# Antibody variants against a YbjN domain-containing protein

Target, a YbjN domain-containing protein from Pedobacter sp. BS3: MFLFGIAGTNGSFQCFADLNEDESQFIFSSICGANTPAEKKRKMLELLNAINYKLFFGNFEMNWEDGEIRFRTSISYKNLNININFIEELIMTNIITMDKSLPSIMERMFGDISIEKAIEHATKEE

Starting antibody Fv, with heavy (H:) and light (L:) chains each numbered sequentially: VH: DVQLQESGPSLVKPSQTLSLTCSVTGDFLSSLIVSWIRKFPGNRLEYMGFVIVKRLNQYNPSLKSRISITRDTSKNQYYLDLNSVTTEDTATYYCANGDLAYWGQGTLVTVSA VL: DIVLTQSPATLSVTPGNSVSLSCRASQSVGYILHWYQQKSHESPRLLIKYASSSMSGIPSRFSGSGSGTDFTLSINSVETEDFGMYFCQQDGGFPYTFGGGTKLEIK

A model of the two together, with the target as the first chain:
Amino acid sequence: MFLFGIAGTNGSFQCFADLNEDESQFIFSSICGANTPAEKKRKMLELLNAINYKLFFGNFEMNWEDGEIRFRTSISYKNLNININFIEELIMTNIITMDKSLPSIMERMFGDISIEKAIEHATKEE
Amino acid sequence: DVQLQESGPSLVKPSQTLSLTCSVTGDFLSSLIVSWIRKFPGNRLEYMGFVIVKRLNQYNPSLKSRISITRDTSKNQYYLDLNSVTTEDTATYYCANGDLAYWGQGTLVTVSA
Amino acid sequence: DIVLTQSPATLSVTPGNSVSLSCRASQSVGYILHWYQQKSHESPRLLIKYASSSMSGIPSRFSGSGSGTDFTLSINSVETEDFGMYFCQQDGGFPYTFGGGTKLEIK
């Protein structure tokens, strides 16, 4: 298990990497630096679901109890040799997606951005 | 387990580029991220930056645009380039894995005329 | 940058006695604070990870505690091989930073 902070283009966040060799599993999660306030949780779920629907890899998730937002990519490689390039893509996609989505997440969390504009900002190619 | 070894010149002239190589052997997760750290005379440690995966880098802002850390995936080697060095860049340079559990033995680089 | 302040700068101790080394962060790093030992002419050795998790092969006399901004490395019954430099390091916020170190020396 490896937990570390990273400075993206759009903000700072923490990352979590876990390789469970006994279960042949690799999990990478990026963790948003701010938790969603209780009154914003449903609005945030709308944004996160809208982003998830357009993604090819990984998913945002929010802890309902404390509002923590994570982006998860994971793989089970049972009966296969682990491929470094494959794991690198899971990590790269994870970090890029969190960084790209941070402005929309923060504006949804602390501002009054409409869902339509928040989705546009979060899914816009840069 | 991972083993790291630094290599490169021990003496560099001011205004030149310091170039070091880190050769890595070991398990996949421990070598996924490679970091560079330097220790100045007087025992001050500075984290310089890392490279993760293909071209995702993080550099200490104190090194601004002078630093480049790159990876050659075919050789499992990682490179540090520090441009426009001064005598203040004299230090022992280490490479380490991402969680800094495994370190190379370090290489002293002296910057002098 | 998150500044890590270690105190004392030098700690003189008779073998067999116990000591505590302090590391204070200028802002919260949660639990993402690590402790290293560095002896003369050696690379740093990771002792404690994430404030309190001992690395494999580290003697049980070493323990870590704390969270947020205040952290402690404790050495119960110091042995002669324990003398050297001790550094704290955070990688909860970038850039990652090290403390200035505490020198543990024989009294």

All structures and binding outcomes described here are computed predictions, not measurements.

1. L:G93->Y, in CDR-L3, is predicted to boost binding over the starting design. The glycine makes no lasting contact, and the tyrosine only grazes target G5 and Q14, which hardly explains the gain. Replacing a flexible glycine may help steady the loop. This variant becomes the incumbent, the best design so far and the basis for further substitutions.

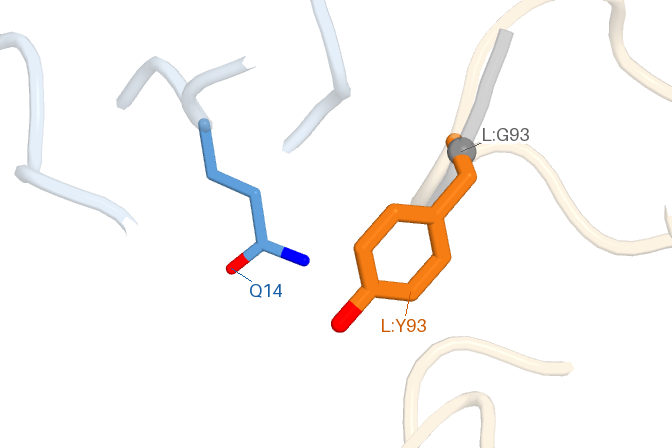
L:G93->Y near target Q14, with the old side chain gray, the new one orange and target residues blue. Here and below, any dashes link polar atoms that lie close in one sampled model; the discussion ignores those that don't recur across predictions.

2. With H:F28->M/L:I32->P/L:Y93->W/L:Y96->R, predicted affinity falls sharply. The antibody can no longer be placed reliably on the target. In the incumbent, H:F28 rests against target I84, L:I32 meets target L3, and L:Y96 hydrogen-bonds to the backbone of target G5. Proline could distort CDR-L1, and arginine could bury a charge, but no single substitution can be blamed. The incumbent stays.

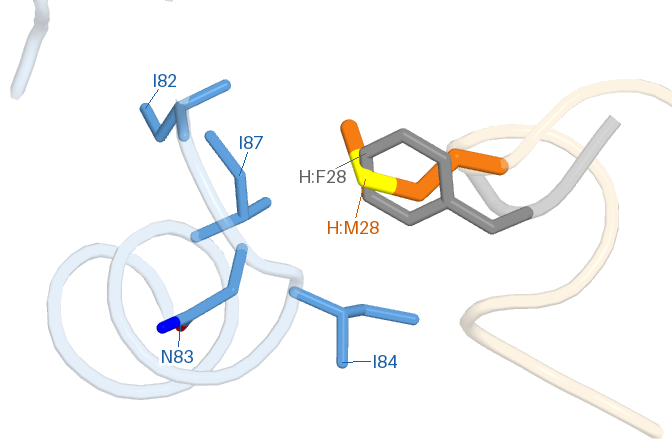
H:F28->M beside target I82, N83, I84 and I87.

3. H:Q58->L, in CDR-H2, is predicted to diminish binding. The glutamine lies against target I6 and A7 and hydrogen-bonds to the A7 backbone. Leucine, which has no polar group, keeps only I6. Elsewhere, H:F50 leaves I6 and framework residue H:R71 loses its salt bridge to target E88. An exposed strand backbone needs polar partners, which probably explains the preference for glutamine, and H:Q58 is retained.

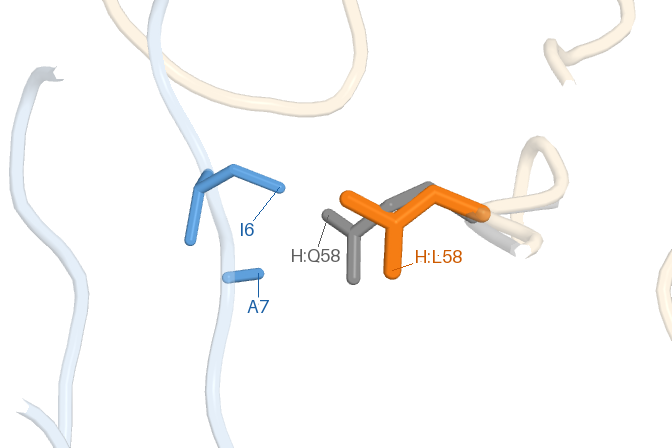
H:Q58->L with target I6 and A7.

4. H:R55->F is predicted to be tolerated, leaving binding about the same. This CDR-H2 arginine only brushes target M92, and phenylalanine finds no consistent partner. A hydrophobic ring seems to offer little where it has nothing to settle against. The incumbent is unchanged.

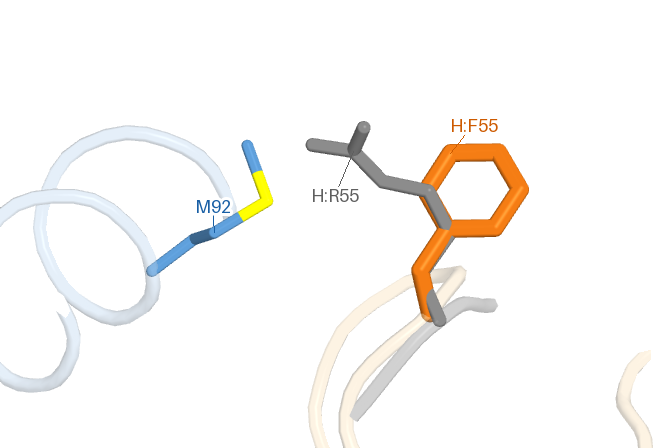
H:R55->F near target M92.

5. Predicted affinity rises with L:D91->N in CDR-L3. Both residues pair their backbone with that of target G5, but asparagine adds a hydrogen bond to the backbone of target L3. Its amide can donate a hydrogen bond where a charged aspartate can only accept, a plausible source of the gain even though H:I52 loses touch with target F4. This variant is the new incumbent.

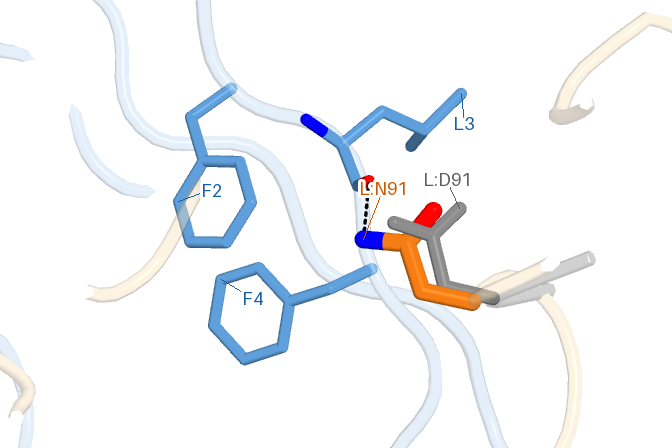
L:D91->N alongside target F2, L3 and F4.

6. L:Y50->L, in CDR-L2, leaves predicted affinity essentially level. Tyrosine both leans on target L3 and hydrogen-bonds to its backbone. Leucine makes only glancing contact, and L:Y31 also loses its hold on that residue. The contacts do not explain why this costs so little, but they show that a modelled hydrogen bond can be dispensable. The incumbent keeps its tyrosine.

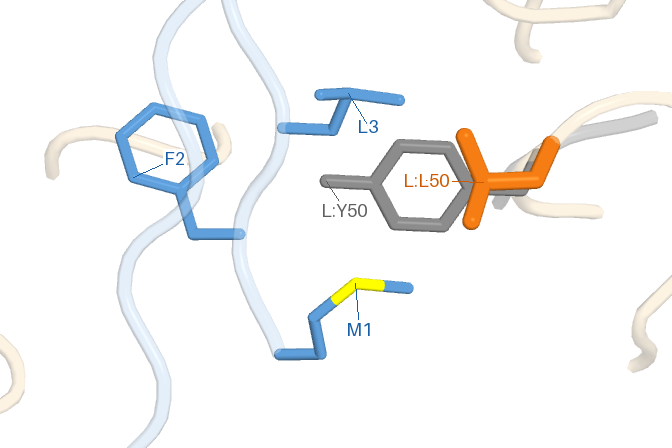
L:Y50->L with target M1, F2 and L3.

7. H:F28->H/H:L29->Y/L:F94->L/L:Y96->N is predicted to be severely damaging. No dependable bound arrangement emerges. Beforehand, H:F28 and H:L29 cover target I84 and L19, L:F94 skims target G5 and A7, and L:Y96 bonds to the G5 backbone. More polar side chains may suit the hydrophobic CDR-H1 contacts poorly, and asparagine may be too short to replace L:Y96. Variant 2 also removes this tyrosine, which makes it a suspect, although neither variant isolates it. The incumbent stands.

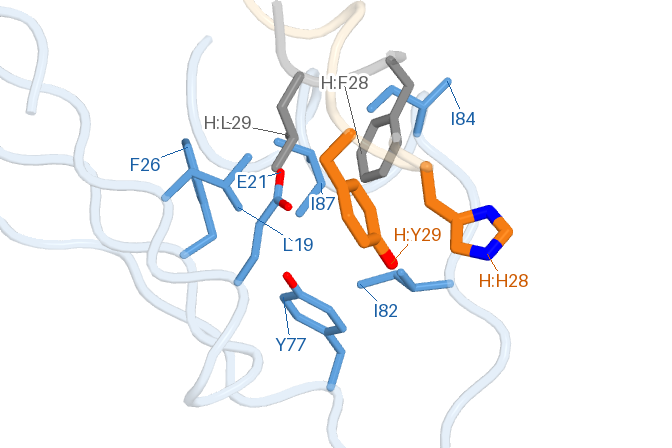
H:L29->Y and H:F28->H among target L19, E21, F26, Y77, I82, I84 and I87.

8. H:I33->L/H:V34->N/H:I52->L/H:L56->F is predicted to be advantageous. In CDR-H1, H:L33 preserves the contacts with target F2 and F4, while position 34 has no steady contact before or after. In CDR-H2, H:L52 keeps target I91 and adds F4, and H:F56 extends beyond target I95 to I6 and M92. Nearby, H:V53 trades target M92 for I84, H:K54 gains a hydrogen bond to target N85, and the salt bridge from H:R71 disappears. Fuller coverage of the hydrophobic surface between strand and helix is a likely explanation, though the credit cannot be divided. All four substitutions enter the incumbent.

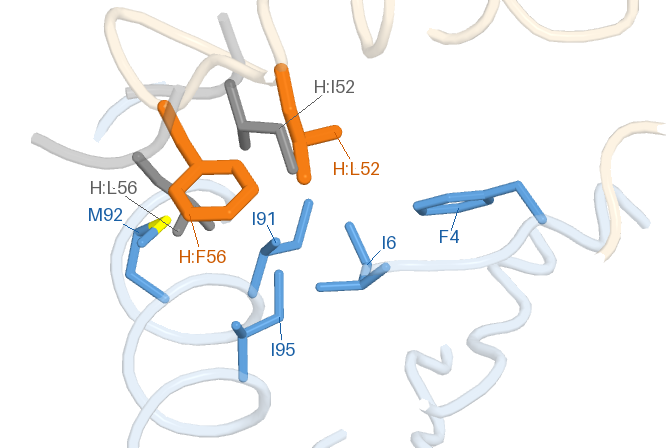
H:L56->F and H:I52->L facing target F4, I6, I91, M92 and I95.

9. Predicted affinity falls with H:V53->K. Valine sits against I84 and E88 on the target helix. Lysine keeps E88, reaches M92 and forms a salt bridge with target E89, but gives up I84. Its neighbor H:K54 loses its contacts with target N85 and E88, while H:R71 regains its salt bridge. Charge pairs exposed to water often contribute little, and here they apparently fail to offset the close fit of valine, which is kept.

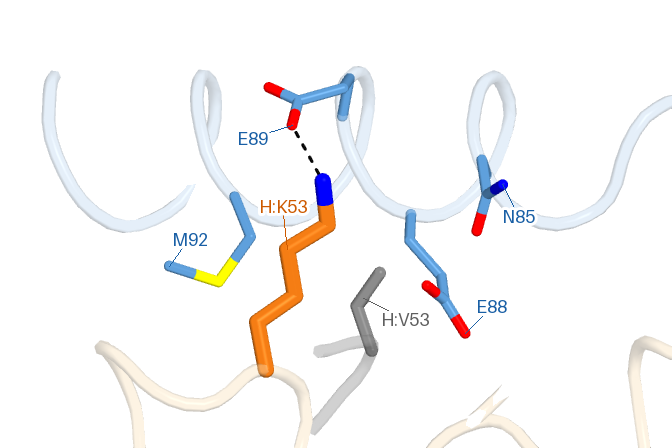
H:V53->K with target N85, E88, E89 and M92, the old binder superimposed on the new pose.

10. H:F28->M/H:L52->W/H:V53->I/L:Y31->K is predicted to diminish binding. Tryptophan adds target F2 to the partners of position 52, but H:L33 loses target F4, possibly through crowding. H:M28 lets go of target I87, H:I53 loses target I84, and L:K31 drops the contact tyrosine made with target L3. As in variant 9, a larger residue at position 53 coincides with lost I84 contact, though any of these substitutions could contribute. None is adopted.

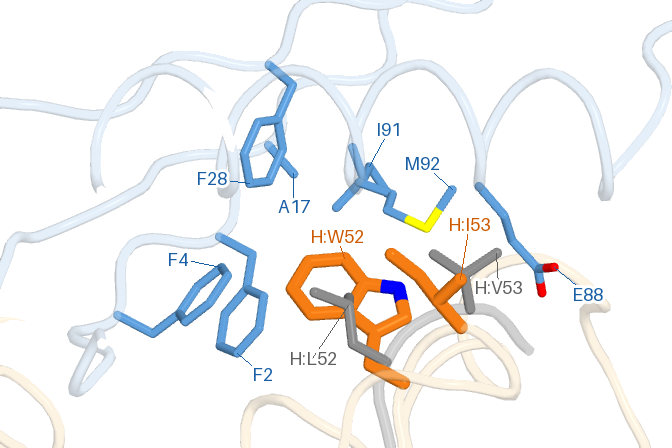
H:L52->W and H:V53->I with target F2, F4, A17, F28, E88, I91 and M92.

11. The combination H:K54->E/H:N57->T/H:D99->G/L:S54->L is predicted to be tolerated, with no clear change. Glutamate gives up the lysine's contacts with target I84 and N85, but stays against target E88 and makes a backbone hydrogen bond with it. In CDR-H3, glycine abandons target F2, which H:L29 now reaches along with target A17. The other two positions have no regular contact in either design. Losses and gains may cancel, and the incumbent remains.

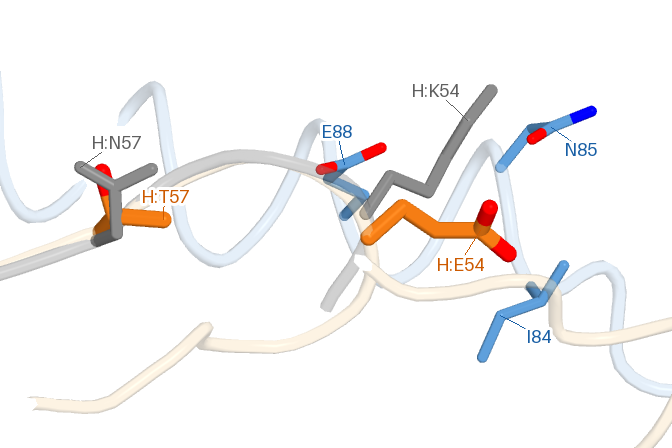
H:K54->E and H:N57->T, with target I84, N85 and E88.

12. L:G92->P is predicted to be damaging. Glycine lightly touches target G5 and Q14, whereas proline presses more firmly on Q14, so the contacts alone do not account for the decline. Proline restricts the backbone and removes its amide hydrogen, which may strain CDR-L3 right beside the hydrogen-bonding L:N91. Glycine stays.

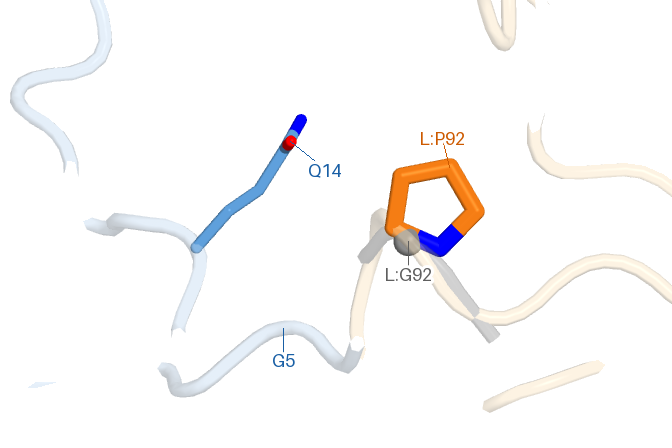
L:G92->P next to target G5 and Q14.

13. H:N57->T on its own is predicted to be neutral. Neither small polar residue engages the target from this CDR-H2 position, consistent with variant 11. The incumbent is retained.

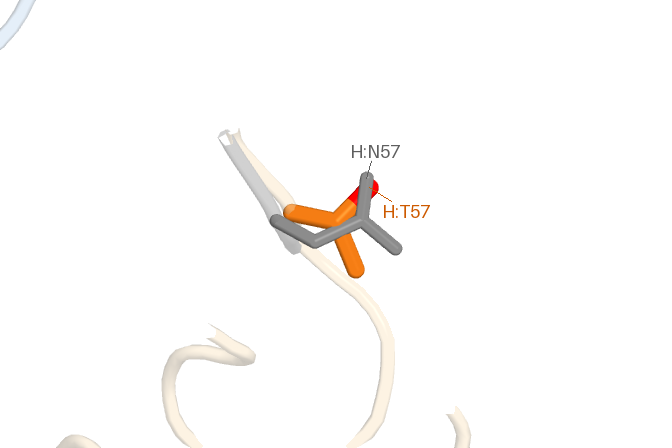
H:N57->T, with no target residue close enough to be drawn.

14. Predicted affinity holds about steady with H:F28->M alone. Phenylalanine touches target I84 and I87, and methionine keeps only I84. A flexible hydrophobic side chain appears sufficient here, suggesting that this substitution is not the main cause of the declines in variants 2 and 10. The incumbent keeps H:F28.

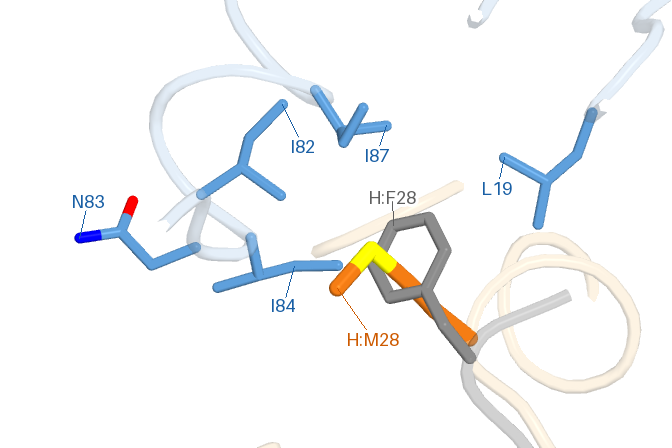
H:F28->M with target L19, I82, N83, I84 and I87.

The best design overall is variant 8, which carries H:I33->L/H:V34->N/H:I52->L/H:L56->F/L:D91->N/L:G93->Y. Its interface is modelled with confidence, and its predicted binding is far better than that of the starting design.

Final sequence: VH: DVQLQESGPSLVKPSQTLSLTCSVTGDFLSSLLNSWIRKFPGNRLEYMGFVLVKRFNQYNPSLKSRISITRDTSKNQYYLDLNSVTTEDTATYYCANGDLAYWGQGTLVTVSA VL: DIVLTQSPATLSVTPGNSVSLSCRASQSVGYILHWYQQKSHESPRLLIKYASSSMSGIPSRFSGSGSGTDFTLSINSVETEDFGMYFCQQNGYFPYTFGGGTKLEIK

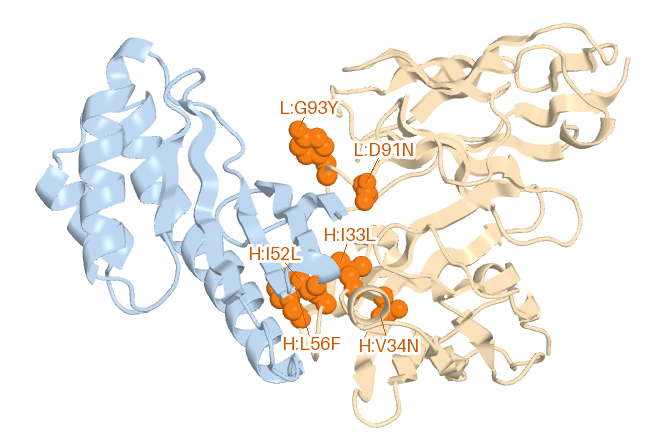
The final complex, with the target pale blue, the binder pale orange and side chains that differ from the start as orange spheres.

The predictions favor a binder that covers the target's hydrophobic strand and helix faces with nonpolar side chains. H:L33, H:L52 and H:F56 together span target F2, F4, I6, I91, M92 and I95, while H:L29 and H:L32 reach target L19 and F26. Near target I84, a compact valine is favored at H:53, and either phenylalanine or methionine serves at H:28.

Along the target's N-terminal strand, the predictions favor neutral side chains that can hydrogen-bond to the backbone: H:N91's role is not on the heavy chain but at L:N91 for target L3, with H:Q58 for target A7 and, less certainly, L:Y96 for target G5. Tyrosine is preferred to glycine at L:93, while H:55, H:57 and L:50 tolerate the replacements tried. The predictions argue against leucine at H:58, lysine at H:53, proline at L:92, and combined changes that disturb both CDR-H1 and L:Y96.